Engineer: The surface this nanobody covers spans a helix, strands and neighbouring loops of DNA-directed RNA polymerase subunit epsilon from Pediococcus.

The target sequence is: MIFKVLFQTAAESTPKRETTESIYLEAPTKEDAIQLVEDNTDYNIEFVEPLEGKSLEYEQQSVNYKLTKF

The starting binder, our first parent sequence, is: EVQLVESGGGLVQPGGSLRLSCAASGRPVSRFNLAWYRQAPGKGRELVAGINRDGITIYADSVKGRFTISRDNAKNTLYLQMNSLRPEDTAVYYCAAGGMDFPVSSLLDEEYYLYWGQGTLVTVSS

Predicted starting complex, target first:
Amino acid sequence: MIFKVLFQTAAESTPKRETTESIYLEAPTKEDAIQLVEDNTDYNIEFVEPLEGKSLEYEQQSVNYKLTKF
Amino acid sequence: EVQLVESGGGLVQPGGSLRLSCAASGRPVSRFNLAWYRQAPGKGRELVAGINRDGITIYADSVKGRFTISRDNAKNTLYLQMNSLRPEDTAVYYCAAGGMDFPVSSLLDEEYYLYWGQGTLVTVSS
């Protein structure tokens, strides 16, 4: 399953829209996606959204879409 | 790594009190929207109380006036003071933390919570 992970870098103390970043990763569950990010980054996770169907297709149309592998 | 560990559960008589603790590590509790959820045997998990980053609290109607959620940023700990306990309060109580900056209404949606503890059992019985 593909997840979109919204996060702030560790340097940010307060979430802001302009500093919120996203990555895409594959994991079996939301909990596994969170664990992958926690184990491999110092990101402050703000939200994790599963992507499937039309939502996934929409995100994949972005020229910047890239599946993150750790 | 963010971890949440609940404690303070146990067996208590109707009308009694318990204080649950949720020790957080990895990030300050001030960075999170925080909640207590509970799950009785054979039932779904339900919100008990929440406290947002700004300190605004909400409570399920069934516990309002009896339970108090609070946090101690210096100890990095979330609390639930449970008074006037009833047999229907019997459940596993879970601590939850979310990072999303959504406004808190009357109830917090479970989908916004990222980190969950393993739970602490509260049994209210004679």
């Amino acid at each position: 399953m593909i997840f979109k992970v919204l996060f702030q870098t560790a340097a940010e103390s307060t979430p802001k829209r302009e500093t919120t970043e996203s990555i895409y990763l594959e994991a079996p569950t939301k909990e596994d996606a969170i664990q992958l990010v926690e184990d491999n980054t110092d990101y402050n996770i703000e939200f994790v959204e599963p992507l499937e169907g039309k939502s996934l297709e929409y995100e994949q149309q972005s020229v910047n879409y890239k599946l993150t592998k750790f | 790594e963010v971890q949440l560990v609940e404690s303070g559960g146990g067996l208590v008589q109707p009308g009694g009190s318990l204080r649950l603790s949720c020790a957080a590590s990895g990030r300050p509790v001030s960075r999170f929207n925080l909640a207590w959820y509970r799950q009785a045997p054979g039932k779904g998990r339900e919100l008990v109380a929440g406290i947002n980053r700004d300190g605004i609290t909400i409570y399920a109607d069934s516990v309002k006036g009896r339970f108090t959620i609070s946090r101690d940023n210096a100890k990095n700990t979330l609390y639930l003071q449970m008074n006037s306990l009833r047999p229907e309060d019997t459940a596993v109580y879970y601590c939850a933390a979310g990072g999303m900056d959504f406004p808190v209404s009357s109830l917090l949606d479970e989908e916004y919570y990222l980190y969950w503890g393993q739970g602490t059992l509260v049994t209210v019985s004679s």

Analyst: All the structures and outcomes here are computed predictions, with no experimental test behind them.

Engineer: Could R53P, in CDR2, cost the binder some of its grip?

Analyst: No, the predicted grip stays about as before. Proline gives up arginine's salt bridge to target E46 and its contact with P15, while binder F102 gains contact with target F47. The bridge seems dispensable, but the parent sequence stays.

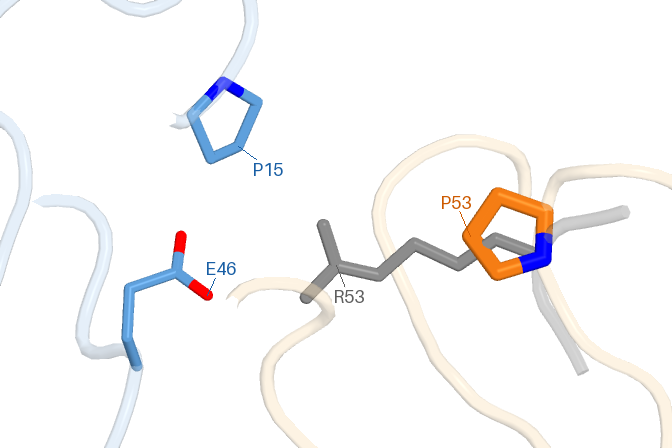
R53P beside target P15 and E46, with the old side chain gray, the new one orange and target residues blue. Each close-up shows one of several predicted models, with close polar atoms joined by dashes; some don't hold up in repeat predictions, and the text doesn't count them.

Engineer: Estimate whether M100G, in CDR3, improves, impairs, or maintains binding.

Analyst: Likely improves. Methionine's contact with target F47 goes, but a backbone hydrogen bond to E46 remains. Binder D101 and F102 now also engage E46, and binder R31 meets target N44. Removing the side chain may let the loop settle closer. This variant becomes the parent sequence.

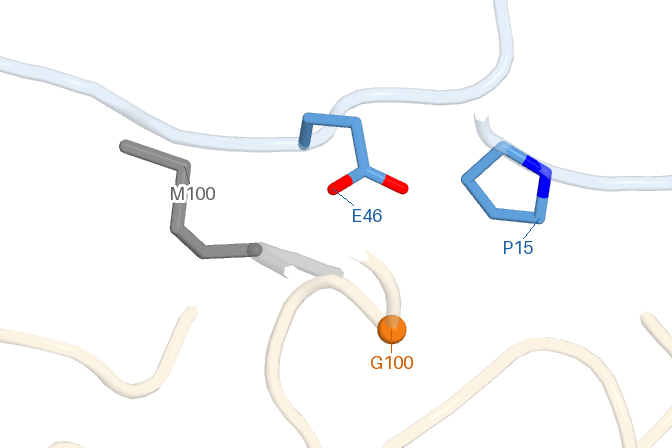
M100G near target P15 and E46, with the old binder overlaid on the new pose.

Engineer: Rate G99S, next door: helps, hurts, or neutral?

Analyst: Hurts badly, by prediction. Glycine only grazes target E46, yet with serine the binder has no reliable placement. There may be no room for a side chain, or the loop may need glycine's backbone freedom.

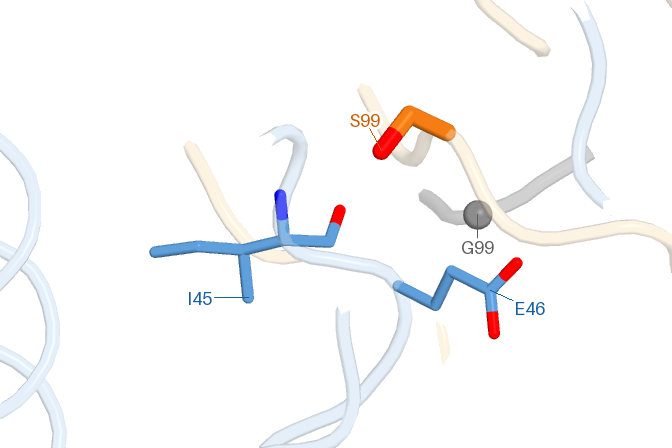
G99S beside target I45 and E46.

Engineer: Could G99E loosen the grip?

Analyst: Yes, the modelled grip loosens sharply, again with no dependable pose. Glutamate might repel target E46, but uncharged serine fails too, so losing glycine is the likelier cause.

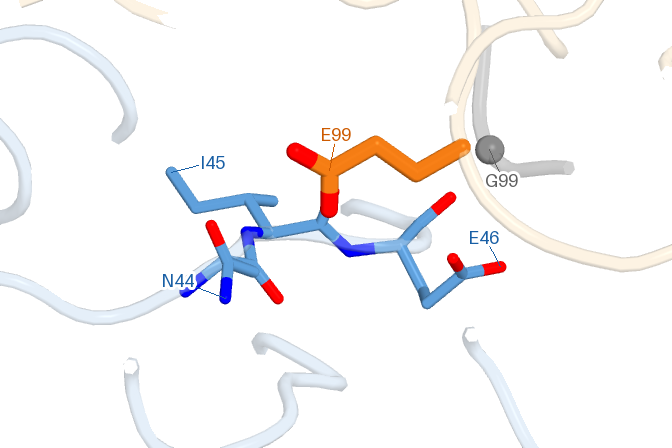
G99E overlaid on the parent pose, near target N44, I45 and E46.

Engineer: Would you expect G100R to improve, impair, or maintain binding?

Analyst: Likely impair. Arginine keeps a backbone bond to target E46 and reaches F47, as methionine does. However, binder R31 loses its contacts with target S13, P15 and N44.

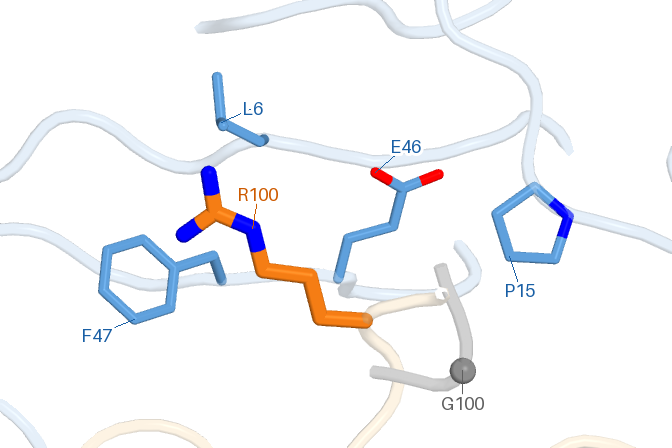
G100R among target L6, P15, E46 and F47.

Engineer: Rate G100K: helps, hurts, or neutral?

Analyst: It is predicted to hurt. Lysine also bonds to target E46 through its backbone and touches F47, but binder D101 and F102 lose their hold on E46, and D101 leaves target P15. All three long side chains trail glycine, suggesting that bulk here unsettles other contacts. G100 stays.

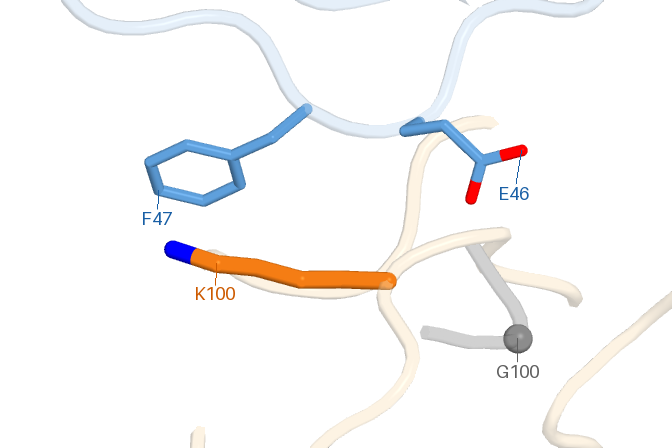
G100K near target E46 and F47, with the old binder overlaid on the new pose.

Engineer: Could R31L, in CDR1, cost some grip?

Analyst: Yes, the predicted grip loosens. Arginine hydrogen-bonds to target Q8 and the backbone of E12 and S13, and rests against P15 and N44. Leucine's side chain cannot donate such bonds and merely brushes S13. Binder G100 also loses its bond to target E46.

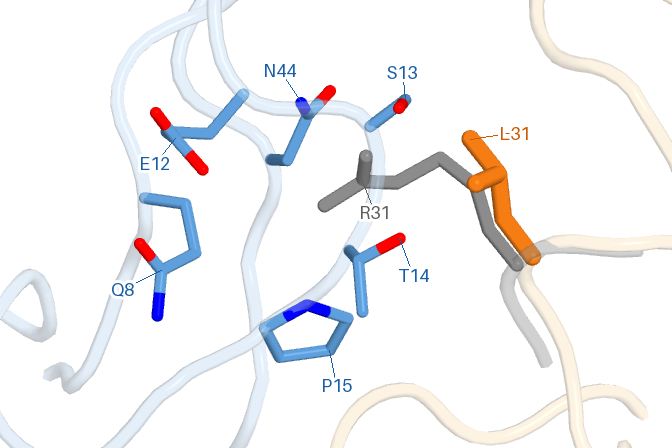
R31L with target Q8, E12, S13, T14, P15 and N44.

Engineer: Estimate whether D101Y, in CDR3, improves, impairs, or maintains binding.

Analyst: Likely maintains. Like aspartate, tyrosine touches target K16 and bonds to R17 and E46. It lies against those last two but leaves P15, and binder R31 and F102 each give up some packing. Gains and losses may cancel, and the parent sequence is unchanged.

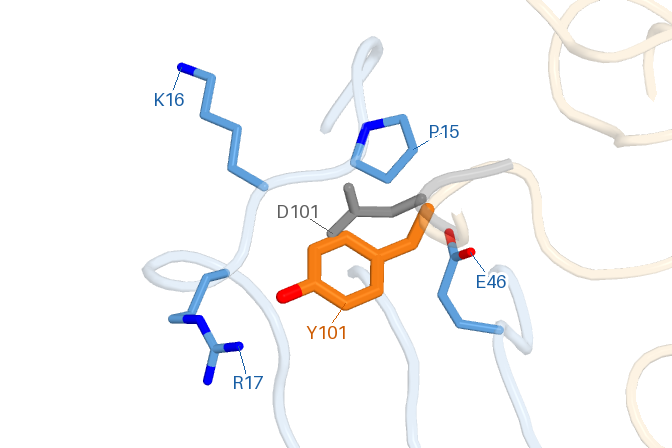
D101Y beside target P15, K16, R17 and E46.

Engineer: Rate Y113R, later in CDR3: helps, hurts, or neutral?

Analyst: Neutral in the predictions, so it is not kept. Either residue bonds to target K30 through the binder's backbone, which needs no particular side chain.

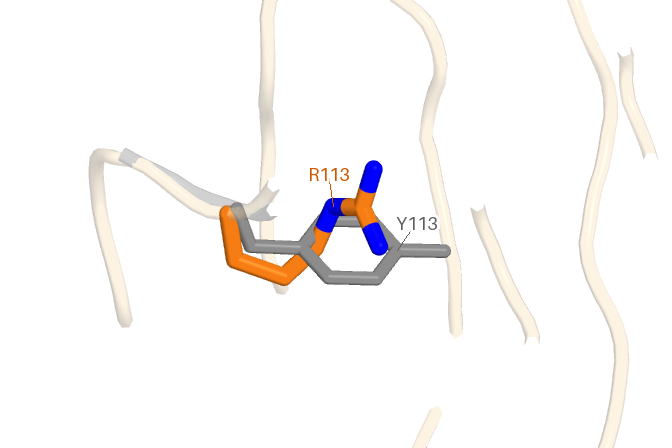
Y113R, with no target residue near enough to draw.

Engineer: Could its CDR3 neighbour L114S weaken the hold?

Analyst: Yes, the computed hold weakens greatly. Leucine nestles among target I34, I45, E46, F47 and V48, whereas the serine variant finds no convincing bound arrangement. A small polar residue probably cannot cover this largely hydrophobic patch between helix and strand.

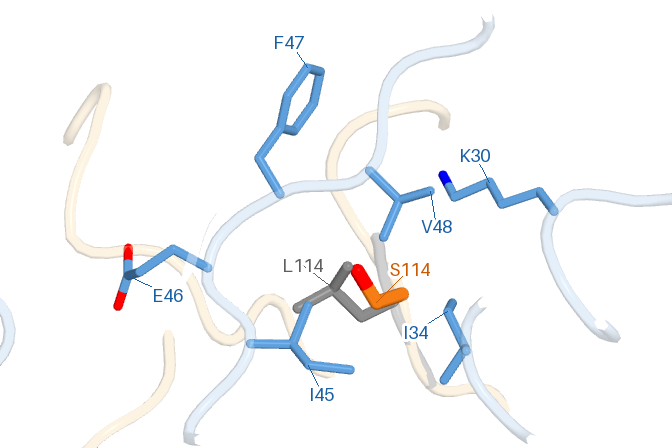
L114S overlaid on the parent pose, among target K30, I34, I45, E46, F47 and V48.

Engineer: Would Y113I improve, impair, or maintain binding?

Analyst: Likely improve, and it joins the parent sequence. The backbone bond to target K30 persists, while binder R31 loses contact with target P15 and binder L114 with target V48. These contacts do not explain the gain.

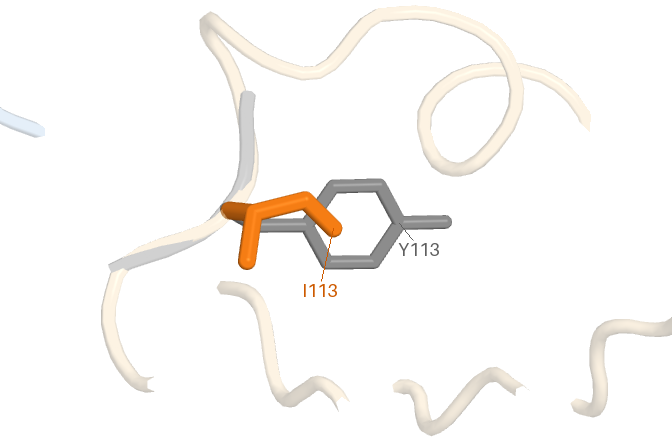
Y113I, with no target residue near enough to draw.

Engineer: Rate R27Y, in CDR1: helps, hurts, or neutral?

Analyst: Hurts severely, as modelled. Arginine forms a salt bridge with target E38 and hydrogen bonds with N44 and the Y43 backbone. With tyrosine, no trustworthy pose emerges, plausibly because it lacks the positive charge and multiple donors this site suits.

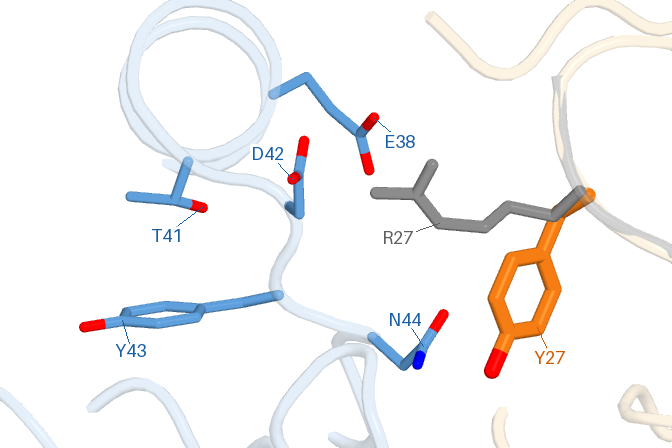
R27Y overlaid on the parent pose, near target E38, T41, D42, Y43 and N44.

Engineer: Could Y115T, in CDR3, cost some grip?

Analyst: Yes, the predicted grip is far looser. Tyrosine lies against I34 and E38 on the target helix and hydrogen-bonds to E38. Threonine makes no lasting contact, probably because it is too short, although binder framework residue E1 now touches target E38.

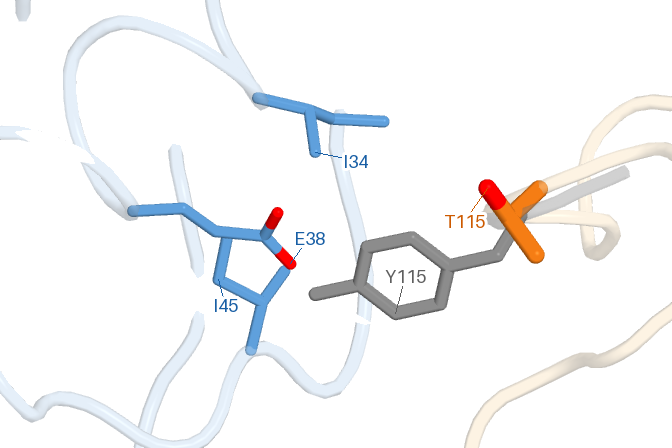
Y115T beside target I34, E38 and I45.

Engineer: Estimate whether R53I improves, impairs, or maintains binding.

Analyst: Likely maintains. In this parent sequence, arginine simply leans on target P15, and isoleucine does the same without a charge. R53 stays.

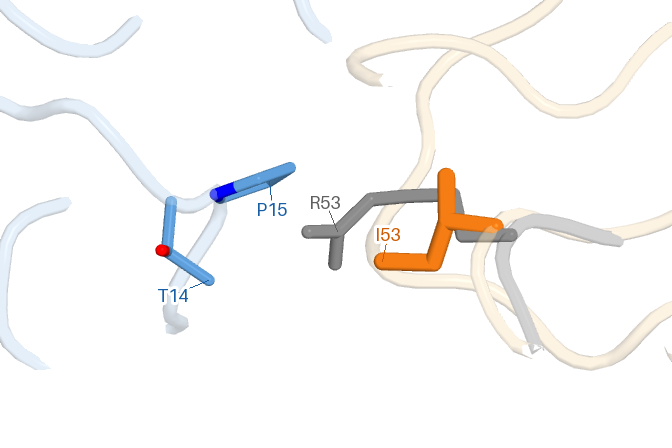
R53I beside target T14 and P15.

Engineer: Rate D101L: helps, hurts, or neutral?

Analyst: It is predicted to help, and is carried forward. Leucine gives up aspartate's bond to the target R17 backbone, but retains contact with P15 and K16, keeps the backbone bond to E46 and adds packing against it. Spanning both P15 and E46 with a nonpolar side chain may be its advantage over tyrosine.

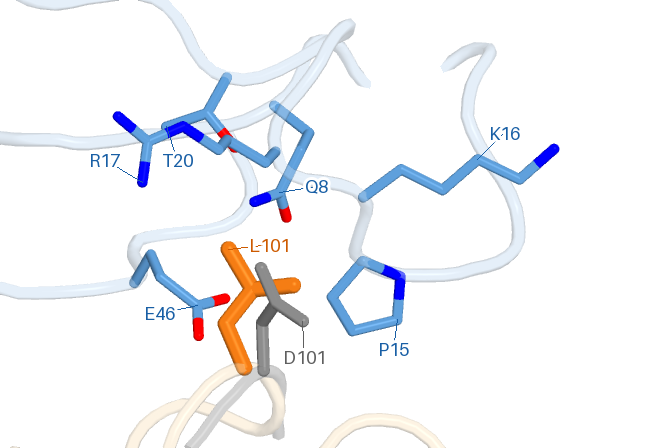
D101L among target Q8, P15, K16, R17, T20 and E46.

Engineer: Could F102V, beside it, loosen the grip?

Analyst: Yes, the modelled grip loosens. Phenylalanine covers target E46 and F47, while valine only skims E46, apparently lacking the ring's reach.

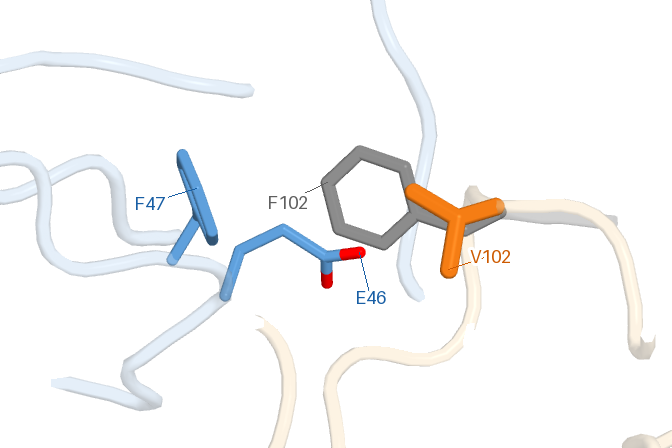
F102V beside target E46 and F47.

Engineer: Estimate whether R53Y improves, impairs, or maintains binding.

Analyst: Likely impairs. Contact shifts from target P15 to T14, and binder R31 loses hydrogen bonds to target Q8, S13 and N44. Since proline and isoleucine are tolerated, the trouble may be the bulky ring disturbing R31.

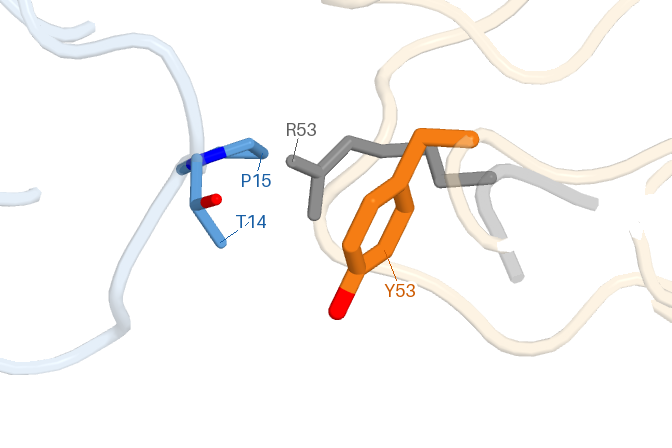
R53Y beside target T14 and P15.

Engineer: Which variant comes out best overall?

Analyst: M100G+D101L+Y113I, which has a confidently modelled interface and is predicted to bind far better than the start.

Its sequence is: EVQLVESGGGLVQPGGSLRLSCAASGRPVSRFNLAWYRQAPGKGRELVAGINRDGITIYADSVKGRFTISRDNAKNTLYLQMNSLRPEDTAVYYCAAGGGLFPVSSLLDEEYILYWGQGTLVTVSS

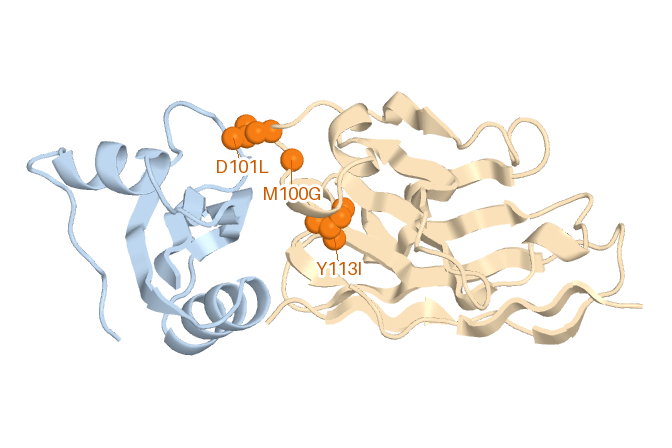
The whole final complex, with the target pale blue, the binder pale orange and side chains that differ from the start as orange spheres.

Engineer: What does this target want from a binder?

Analyst: The predictions favor a CDR3 fitted closely to the target strand around E46, with glycines at binder positions 99 and 100 and backbone hydrogen bonds from 100 and 101. Around these, they favor substantial nonpolar or aromatic side chains: leucine at 101 against target P15, K16 and E46, phenylalanine at 102 over E46 and F47, leucine at 114 in the hydrophobic patch, and tyrosine at 115 on the helix. Isoleucine is preferred at 113, for unclear reasons.

In CDR1, they favor arginines at 27 and 31, donating hydrogen bonds to the target's backbone and polar side chains. Binder position 53 is more forgiving, though tyrosine fares poorly. The changes to avoid are adding side chains at 99 or 100, shrinking 102, 114 or 115, and giving up either of those CDR1 arginines.